The starting design was an antibody Fv set against an ArsR-family DNA-binding transcriptional regulator from Cryobacterium. All structures and outcomes here are computed predictions, and none was measured in the lab.

Target sequence: MHADAHGAVTYDIVYLLPAVDVVAELANPVRMKIILALRETEMSANHLADIVDGSPRIVARQLARPSAAGIVAERNHGLRVFYCLANEHVADLAINGVLQAQHAVPTEPDTRPSP

Starting design: VH: QVQLQESGPGLVKPSETLSLTCTVSGGSISSSNVRWGWIRQPPGKGLEWIGSINSSGSTNYNPSLKSRVTISVDTSKNQFSLKMNSMTAADTAVYYCARADFPPFDPSGGRRYTYLAYWGQGTLVTVSS VL: QSALTQPPSVSGAPGQRVAISCTGSSANIGDVDNVHWYQQLPRTAPKLLIYGDKERASGVPDRFSGSQSGTSASLVITGLQPEDEADYFCQSWDYKLLAKVFGTGTKVTVL

Modelled complex:
């Protein structure tokens, strides 16, 4: 966040361009599933592969740009790679995207957000 | 110092809904890098995690209980709550609210896990006719 | 119920060393590699002792230590004192159950 005299959120171009990049990383259903799965704990590539019904290689490919962008962090433990969120912001953004979609779709998903 | 206090009825009839509230004092429910959780302990037995919520309303539920649990947050009252439908005698337990913290620093640069840093005193809920 | 196994009880004389094991599986301790420990004094709420395998919570004396290896974790109390008499629970995340899971609990008795 750009800190002027009051610490308010600024819409200066220096922050809007990186913000667009963060939003762009959510524009994929597989990546959204992964980010939502990471809200509570780190997960290995194998754990995430099970969640997205894919392979660890697909998980690594999907998370390469989010990792480079600092949205997710990687940790190696032996031959396994674990992923976690850098902070809560991208997951909260993903949740708000789902809430917006629920508002537009006739059926109610199983998500129960707080006000 | 952050303090948590459970409130709600101590007696619930079978098939009815439990409703508990946790009031947070000495800190803000909107604090970053934390989640707010519910845990229960049947008398003389072990602990079971029910679920958690953050200040933005993002919930995470124990799948074994998910079908009948709702956790919500009211930031204006500095409170979060638990509703659990279809109570049975097996649900008799002490119910705790807690603050779950992510570690303050991690070399990975990320939030790898949470631990239950602060607990409420607990409230006994008995399910009986 | 719990996916982590602990001995039901351990005992020691004041000043001695006791160790509490916490045994899991590949789905929890083996995959998580971060175990937390809680102390529960009689008729009180649990209190955090150790997080992230070995990090002591604020105010916890250094005679409490934790470690993790393979699918097991251990809490060690050195210089055992009468106030250490309590129940101790380990906790991890389980990737099969998709939940936080707790150990069965260990009562420490000071002789």
């Amino acid at each position: 966040m750009h800190a002027d005299a009051h610490g308010a959120v600024t819409y200066d171009i220096v922050y809007l361009l990186p913000a667009v990049d963060v939003v762009a990383e959510l524009a994929n259903p597989v990546r959204m599933k992964i980010i939502l799965a990471l809200r509570e704990t780190e997960m290995s590539a194998n754990h995430l592969a099970d969640i997205v019904d894919g392979s660890p290689r697909i998980v690594a490919r999907q998370l390469a740009r989010p990792s480079a962008a600092g949205i997710v962090a990687e940790r190696n433990h032996g031959l396994r790679v674990f992923y976690c969120l850098a902070n809560e912001h991208v997951a909260d953004l993903a949740i708000n995207g789902v809430l917006q979609a629920q508002h537009a779709v006739p059926t109610e998903p199983d998500t129960r957000p707080s006000p | 110092q952050v303090q948590l206090q459970e409130s709600g009825p101590g007696l619930v009839k079978p098939s009815e809904t439990l409703s508990l509230t946790c009031t947070v004092s000495g800190g803000s429910i909107s604090s970053s890098n934390v989640r707010w959780g519910w845990i229960r302990q049947p008398p003389g037995k072990g602990l079971e995690w029910i679920g958690s919520i953050n200040s933005s309303g993002s919930t995470n539920y124990n799948p074994s209980l998910k079908s009948r649990v709702t956790i919500s947050v009211d930031t204006s009252k500095n409170q979060f709550s638990l509703k659990m439908n279809s109570m049975t005698a097996a649900d008799t337990a002490v119910y705790y609210c807690a603050r779950a913290d992510f570690p303050p620093f991690d070399p990975s640069g990320g939030r790898r896990y949470t631990y239950l840093a602060y607990w409420g005193q607990g409230t006994l809920v008995t399910v009986s006719s | 119920q719990s996916a982590l196994t602990q001995p039901p009880s351990v005992s020691g004389a004041p000043g001695q060393r006791v160790a509490i094991s916490c045994t899991g599986s590949s789905a929890n301790i083996g995959d998580v590699d971060n175990v937390h420990w809680y102390q529960q004094l009689p008729r009180t709420a649990p209190k955090l002792l150790i997080y992230g395998d070995k990090e002591r919570a604020s105010g916890v004396p250094d005679r409490f230590s934790g470690s993790q290896s393979g699918t097991s974790a251990s809490l060690v109390i050195t210089g055992l004192q009468p106030e250490d008499e309590a129940d101790y629970f380990c906790q991890s995340w389980d990737y099969k159950l998709l939940a936080k899971v707790f150990g069965t609990g260990t009562k420490v008795t000071v002789l």

Numbering runs sequentially along each chain rather than following an antibody scheme. The Fv sat around the target's loop from R39 to S44. Heavy-chain R35 and light-chain K100 formed salt bridges with target E40, heavy-chain S52, N60 and T114 hydrogen-bonded to it, and light-chain W93 packed against it. CDR-H3 made backbone hydrogen bonds with target E42 and L85. On one flank, CDR-H2 reached target D92, and on the other, the light chain met target M43, H47 and R80.

## Heavy-chain S58R/R111H and light-chain L98H

Heavy-chain S58 had hydrogen-bonded to target R39. Heavy-chain R111 had paired backbones with target L85, packed along A86 to E88 and formed a salt bridge with E88. Light-chain L98, in CDR-L3, had no lasting contact. In silico, this variant's affinity improved over the start, and it became the running best.

The pose shifted. Heavy-chain R58 lay against target D92 and I95 and hydrogen-bonded to N96, while light-chain H98 packed against target A37 and R39. Heavy-chain H111 kept the backbone bond but let go of target E88, which heavy-chain R35 and F102 picked up. Some hydrogen bonds were lost, including that from light-chain D31 to target H47. Broader coverage of the target's helices may have helped, but no single mutation can take the credit.

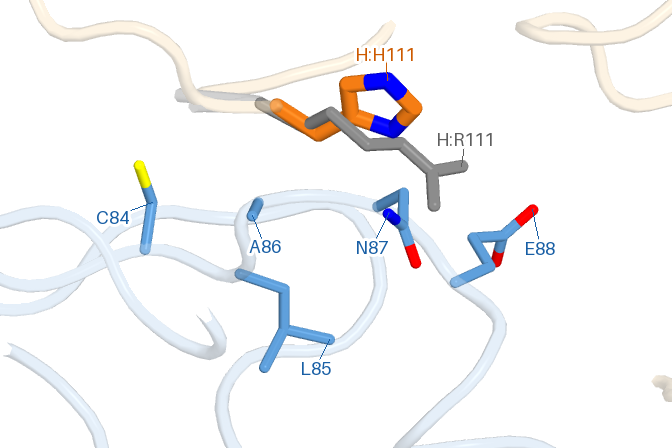
Heavy-chain R111H beside target C84 to E88, with the old side chain in gray, the new one in orange and the target in blue. Each close-up shows one of several predicted models, with close polar atoms joined by dashes; some don't hold up in repeat predictions, and the text doesn't count them.

## Heavy-chain F105L

F105, in CDR-H3, had no persistent contact with the target. Predicted binding with F105L improved, and the mutation was carried forward.

The leucine made no steady contact either. Light-chain D31 regained its hydrogen bond to target H47, and heavy-chain R112 came away from target C84. A smaller side chain may have let the loop settle differently, though the contacts do not really explain the gain.

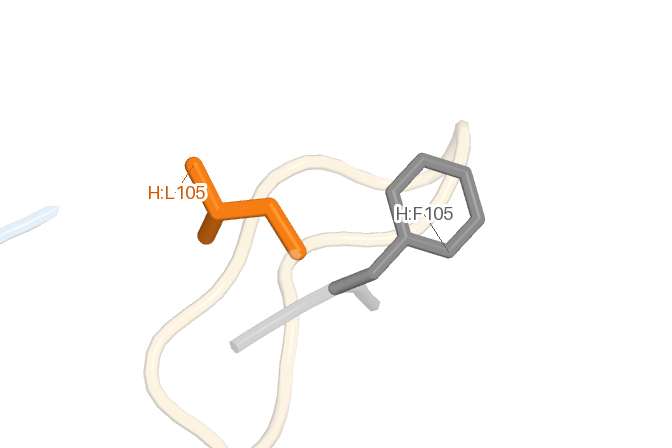
Heavy-chain F105L, with no target residue near enough to draw.

## Heavy-chain S52M and light-chain D33R/Y95K

Heavy-chain S52 had hydrogen-bonded to target E40, and light-chain D33 had only grazed target H77. Light-chain Y95 had packed against target M43, H47 and I51 and hydrogen-bonded to D50. Relative to the running best, computed binding deteriorated sharply.

The Fv could not be placed with confidence, so there were no new contacts to read. Losing the serine hydroxyl, losing the aromatic ring and reversing a charge were all plausible causes.

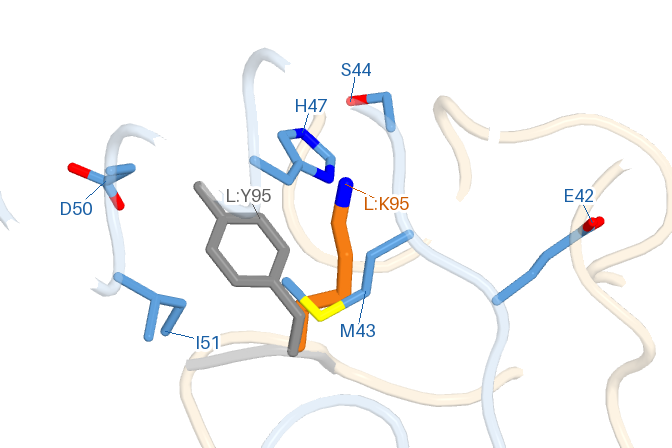
Light-chain Y95K, laid onto the earlier design's pose, near target M43, H47, D50 and I51.

## Heavy-chain R58F

R58, in CDR-H2, had rested on target D92 and I95 and hydrogen-bonded to N96. With R58F, the Fv was predicted to bind more loosely than the running best, so arginine stayed.

The phenylalanine packed against target D92, I95 and N96, and its backbone bonded to R39, but the hydrogen bond to N96 was gone. So were those from heavy-chain N60 to target R39 and from heavy-chain T114 to target E40. This partly acidic helix face probably suits a side chain that can both pack and donate hydrogen bonds.

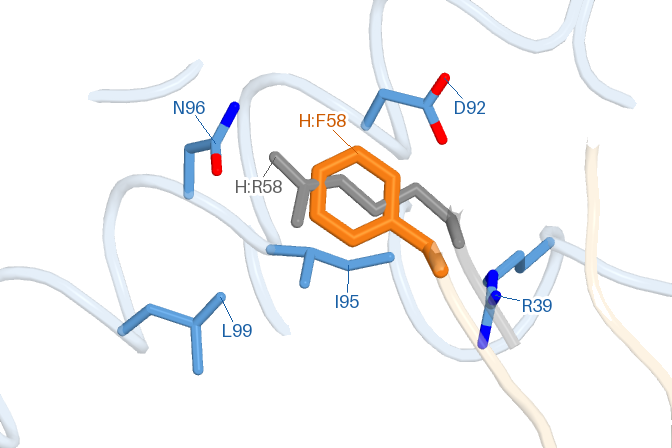
Heavy-chain R58F among target R39, D92, I95, N96 and L99.

## Heavy-chain R35Y/N60W and light-chain Y95S

Heavy-chain R35 had formed salt bridges with target E40 and E88, and heavy-chain N60 had hydrogen-bonded to target R39 and E40. Light-chain Y95 had covered target M43, H47, D50 and I51. Predicted affinity was severely compromised against the running best.

No reliable binding mode emerged. Two polar partners of target E40 had become bulky aromatics while the light chain lost a packing ring, and any of these changes could have been responsible.

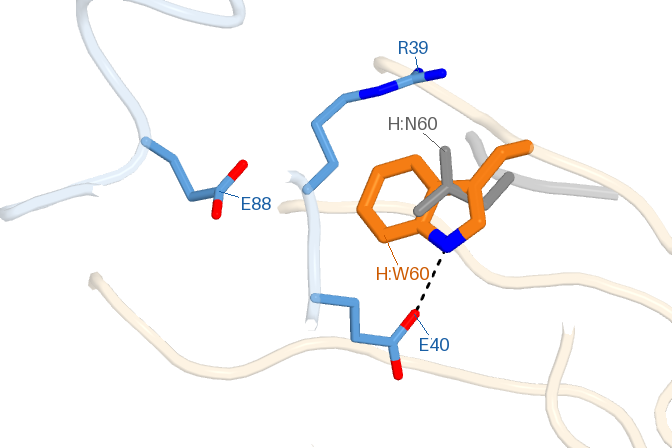
Heavy-chain N60W beside target R39, E40 and E88.

## Light-chain D33N/W93F/Y95R

D33 had brushed target H77, W93 had packed against target E40 and T41, and Y95 had lain across target M43 and the H47 helix. In silico, the variant's affinity fell far below that of the running best.

The complex had no dependable pose. Every variant that replaced light-chain Y95 fared this badly, which suggests the tyrosine mattered, but it was never changed alone.

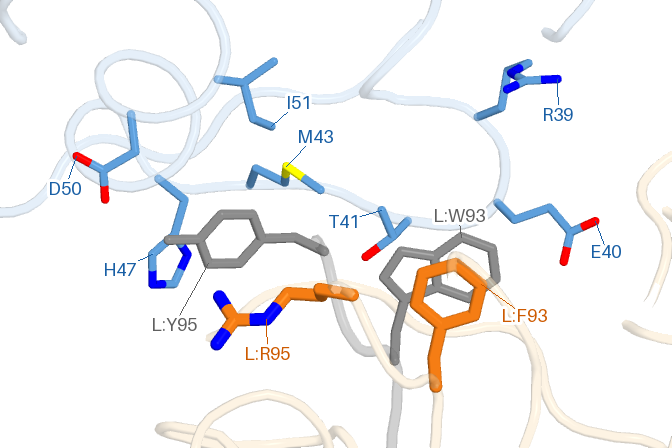
Light-chain Y95R and W93F, with target R39, E40, T41, M43, H47, D50 and I51.

## Heavy-chain R112Y

This CDR-H3 arginine had held target E42 through both a backbone hydrogen bond and a salt bridge. It had also packed against target R75, despite their like charges. Modelled binding with R112Y worsened greatly relative to the running best.

The docking became uncertain after just this one mutation. Tyrosine cannot balance the charge of target E42, and its rigid ring may have fitted poorly where a flexible chain had lain.

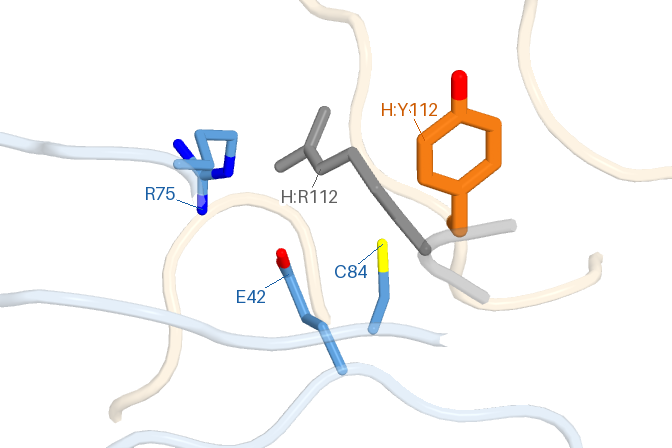
Heavy-chain R112Y, laid onto the earlier design's pose, beside target E42, R75 and C84.

## Heavy-chain P103A

P103, also in CDR-H3, had made no regular contact with the target. Relative to the running best, predicted binding improved, and P103A was kept.

The alanine also stayed clear of the target, but its neighbours engaged: heavy-chain F102 packed against target E40, and heavy-chain L105 against target R75. Heavy-chain N54 gained a hydrogen bond to target E88, while heavy-chain N60 lost its bond to target R39. Removing proline's backbone constraint probably let the loop fit more closely.

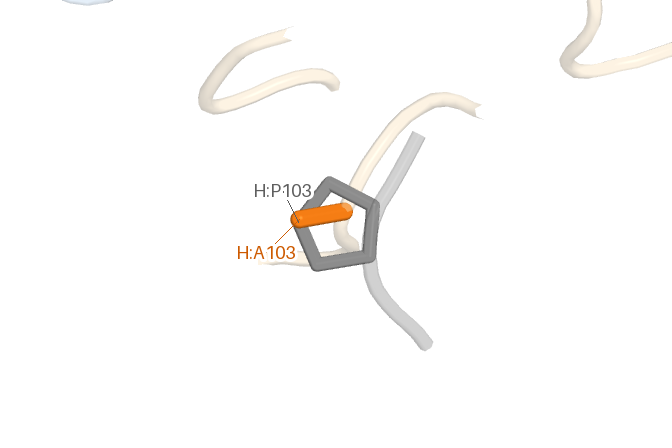
Heavy-chain P103A, with no target residue within drawing range.

## Heavy-chain N54K/N60R and light-chain W93N

Heavy-chain N54 had hydrogen-bonded to target E88 and D92, and heavy-chain N60 to target E40. Light-chain W93 had rested against target E40 and T41. This Fv was expected to bind far more loosely than the running best.

Its position on the target was left unresolved. Positive charges might seem natural near these carboxylates, but the longer side chains may not have fitted. The loss of the tryptophan could equally have been the cause.

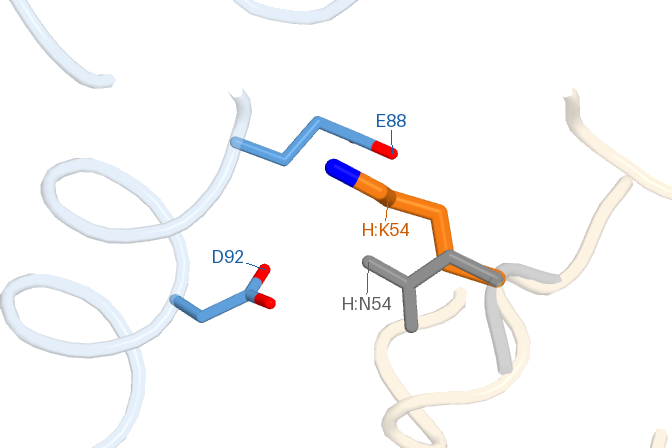
Heavy-chain N54K, laid onto the earlier design's pose, near target E88 and D92.

## Heavy-chain S52R

S52, in CDR-H2, had hydrogen-bonded to target E40. Computed affinity with S52R was heavily compromised compared with the running best.

The arginine did form a salt bridge with target E40, but it also came close to the positive target R39. Heavy-chain R35 stopped packing against target E40 and E88, and heavy-chain N54 lost its bond to target D92. New contacts, including a salt bridge from heavy-chain R58 to target D92, did not compensate. Together with the S52M variant, this suggests the site had little room for a long side chain.

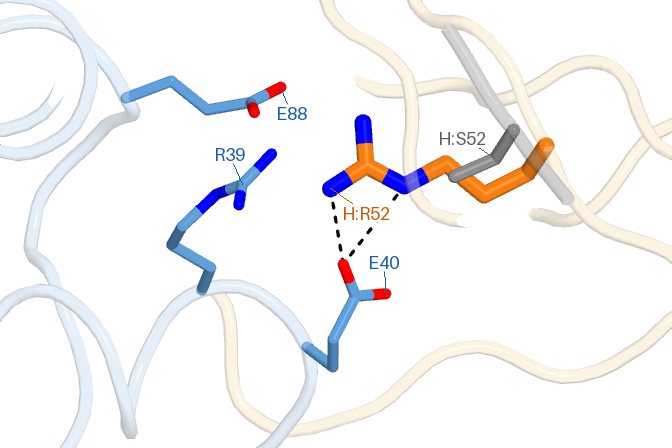
Heavy-chain S52R with target R39, E40 and E88.

## Heavy-chain R112I

The arginine had still paired with target E42 by backbone and charge, and lain against target R75. In silico, the R112I variant's affinity declined steeply from the running best.

Isoleucine kept the backbone bond and the packing against target E42, but lost the salt bridge. Target R75 also lost its contacts with this position, heavy-chain L105 and light-chain D33. Taken with the tyrosine result, this points to a need for arginine's charge and reach.

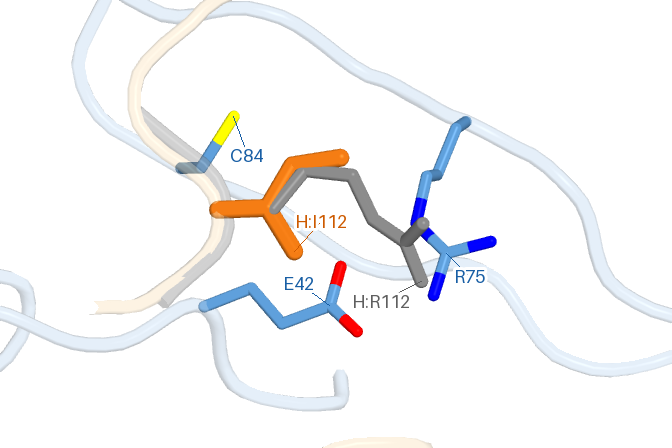
Heavy-chain R112I beside target E42, R75 and C84.

## Light-chain S26A

S26, in CDR-L1, had made a backbone hydrogen bond to target H47. Predicted binding with S26A held roughly steady, and the running best kept its serine.

The alanine only skimmed target H47, so this peripheral bond apparently contributed little.

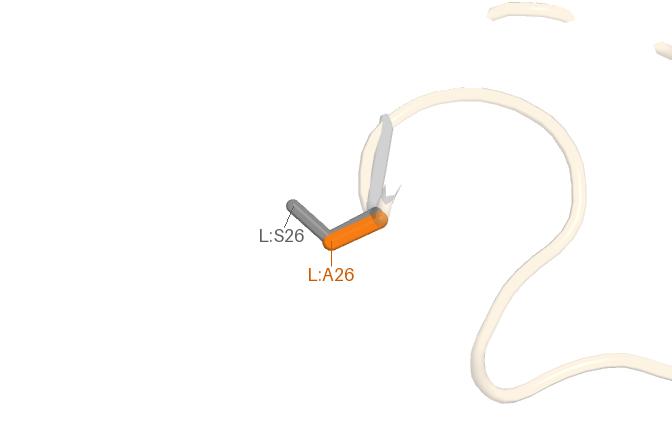
Light-chain S26A, with no target residue close enough to show.

## Heavy-chain S56D

S56, in CDR-H2, had by then only faint contact with target D92. Relative to the running best, modelled binding deteriorated, and S56D was set aside.

The aspartate put a negative charge next to target D92, making repulsion the likely explanation. Even a lightly engaged position could evidently be sensitive to charge.

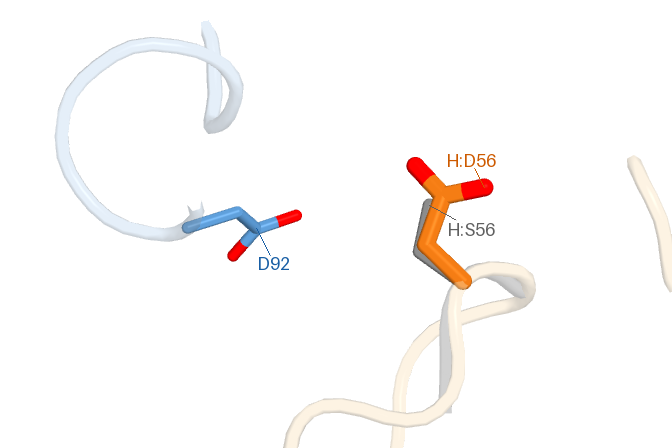
Heavy-chain S56D next to target D92.

## Heavy-chain Y61L

Y61, in CDR-H2, had packed against the target's own R112, near its C-terminus. With Y61L, the Fv was predicted to bind much like the running best, which was left unchanged.

The leucine made no lasting contact, while heavy-chain N60 regained its hydrogen bond to target R39. Either the contact with the target's tail mattered little, or the two changes offset each other.

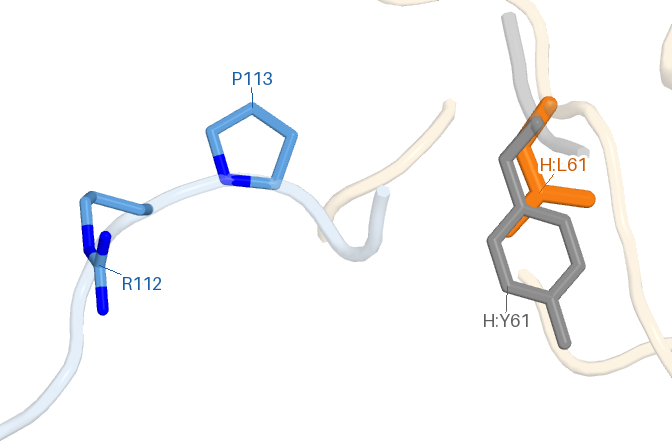
Heavy-chain Y61L near target R112 and P113.

## The final design and the target's preferences

The best design overall carried heavy-chain S58R/P103A/F105L/R111H and light-chain L98H. Its interface was modelled with confidence, and its predicted binding was far better than that of the start.

Final design: VH: QVQLQESGPGLVKPSETLSLTCTVSGGSISSSNVRWGWIRQPPGKGLEWIGSINSSGRTNYNPSLKSRVTISVDTSKNQFSLKMNSMTAADTAVYYCARADFAPLDPSGGHRYTYLAYWGQGTLVTVSS VL: QSALTQPPSVSGAPGQRVAISCTGSSANIGDVDNVHWYQQLPRTAPKLLIYGDKERASGVPDRFSGSQSGTSASLVITGLQPEDEADYFCQSWDYKLHAKVFGTGTKVTVL

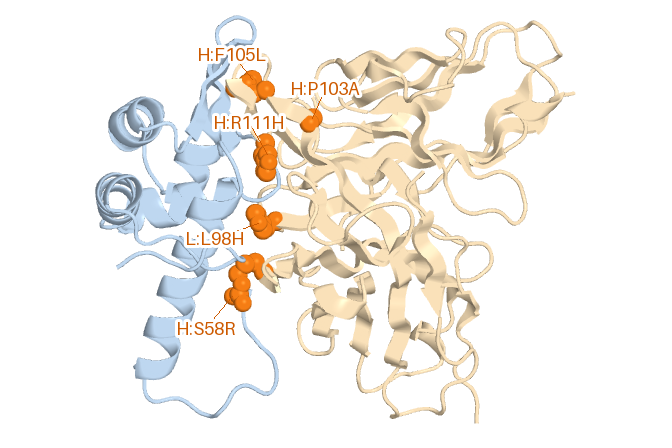
The whole final complex, with the target in pale blue, the binder in pale orange and the side chains that differ from the start as orange spheres.

The predictions favored a polar grip on the target's acidic residues. The clearest preference was for arginine at heavy-chain 112, paired with target E42. Around target E40, E88 and D92, they favored keeping heavy-chain R35 and the short hydrogen-bonding residues S52, N54 and N60, though only S52 was tested alone. At heavy-chain 58, arginine suited the helix bearing target D92 and I95 better than phenylalanine did.

Aromatic packing by light-chain W93 on target E40 and T41, and by light-chain Y95 on target M43 and the H47 helix, also looked worth preserving, on the evidence of combined mutations. Within CDR-H3, alanine at 103 and leucine at 105 were favored, probably through loop shape, while light-chain S26 and heavy-chain Y61 tolerated the substitutions tried. The predictions argued against a long side chain at heavy-chain 52, a negative charge beside target D92, and an uncharged replacement for the arginine that held target E42.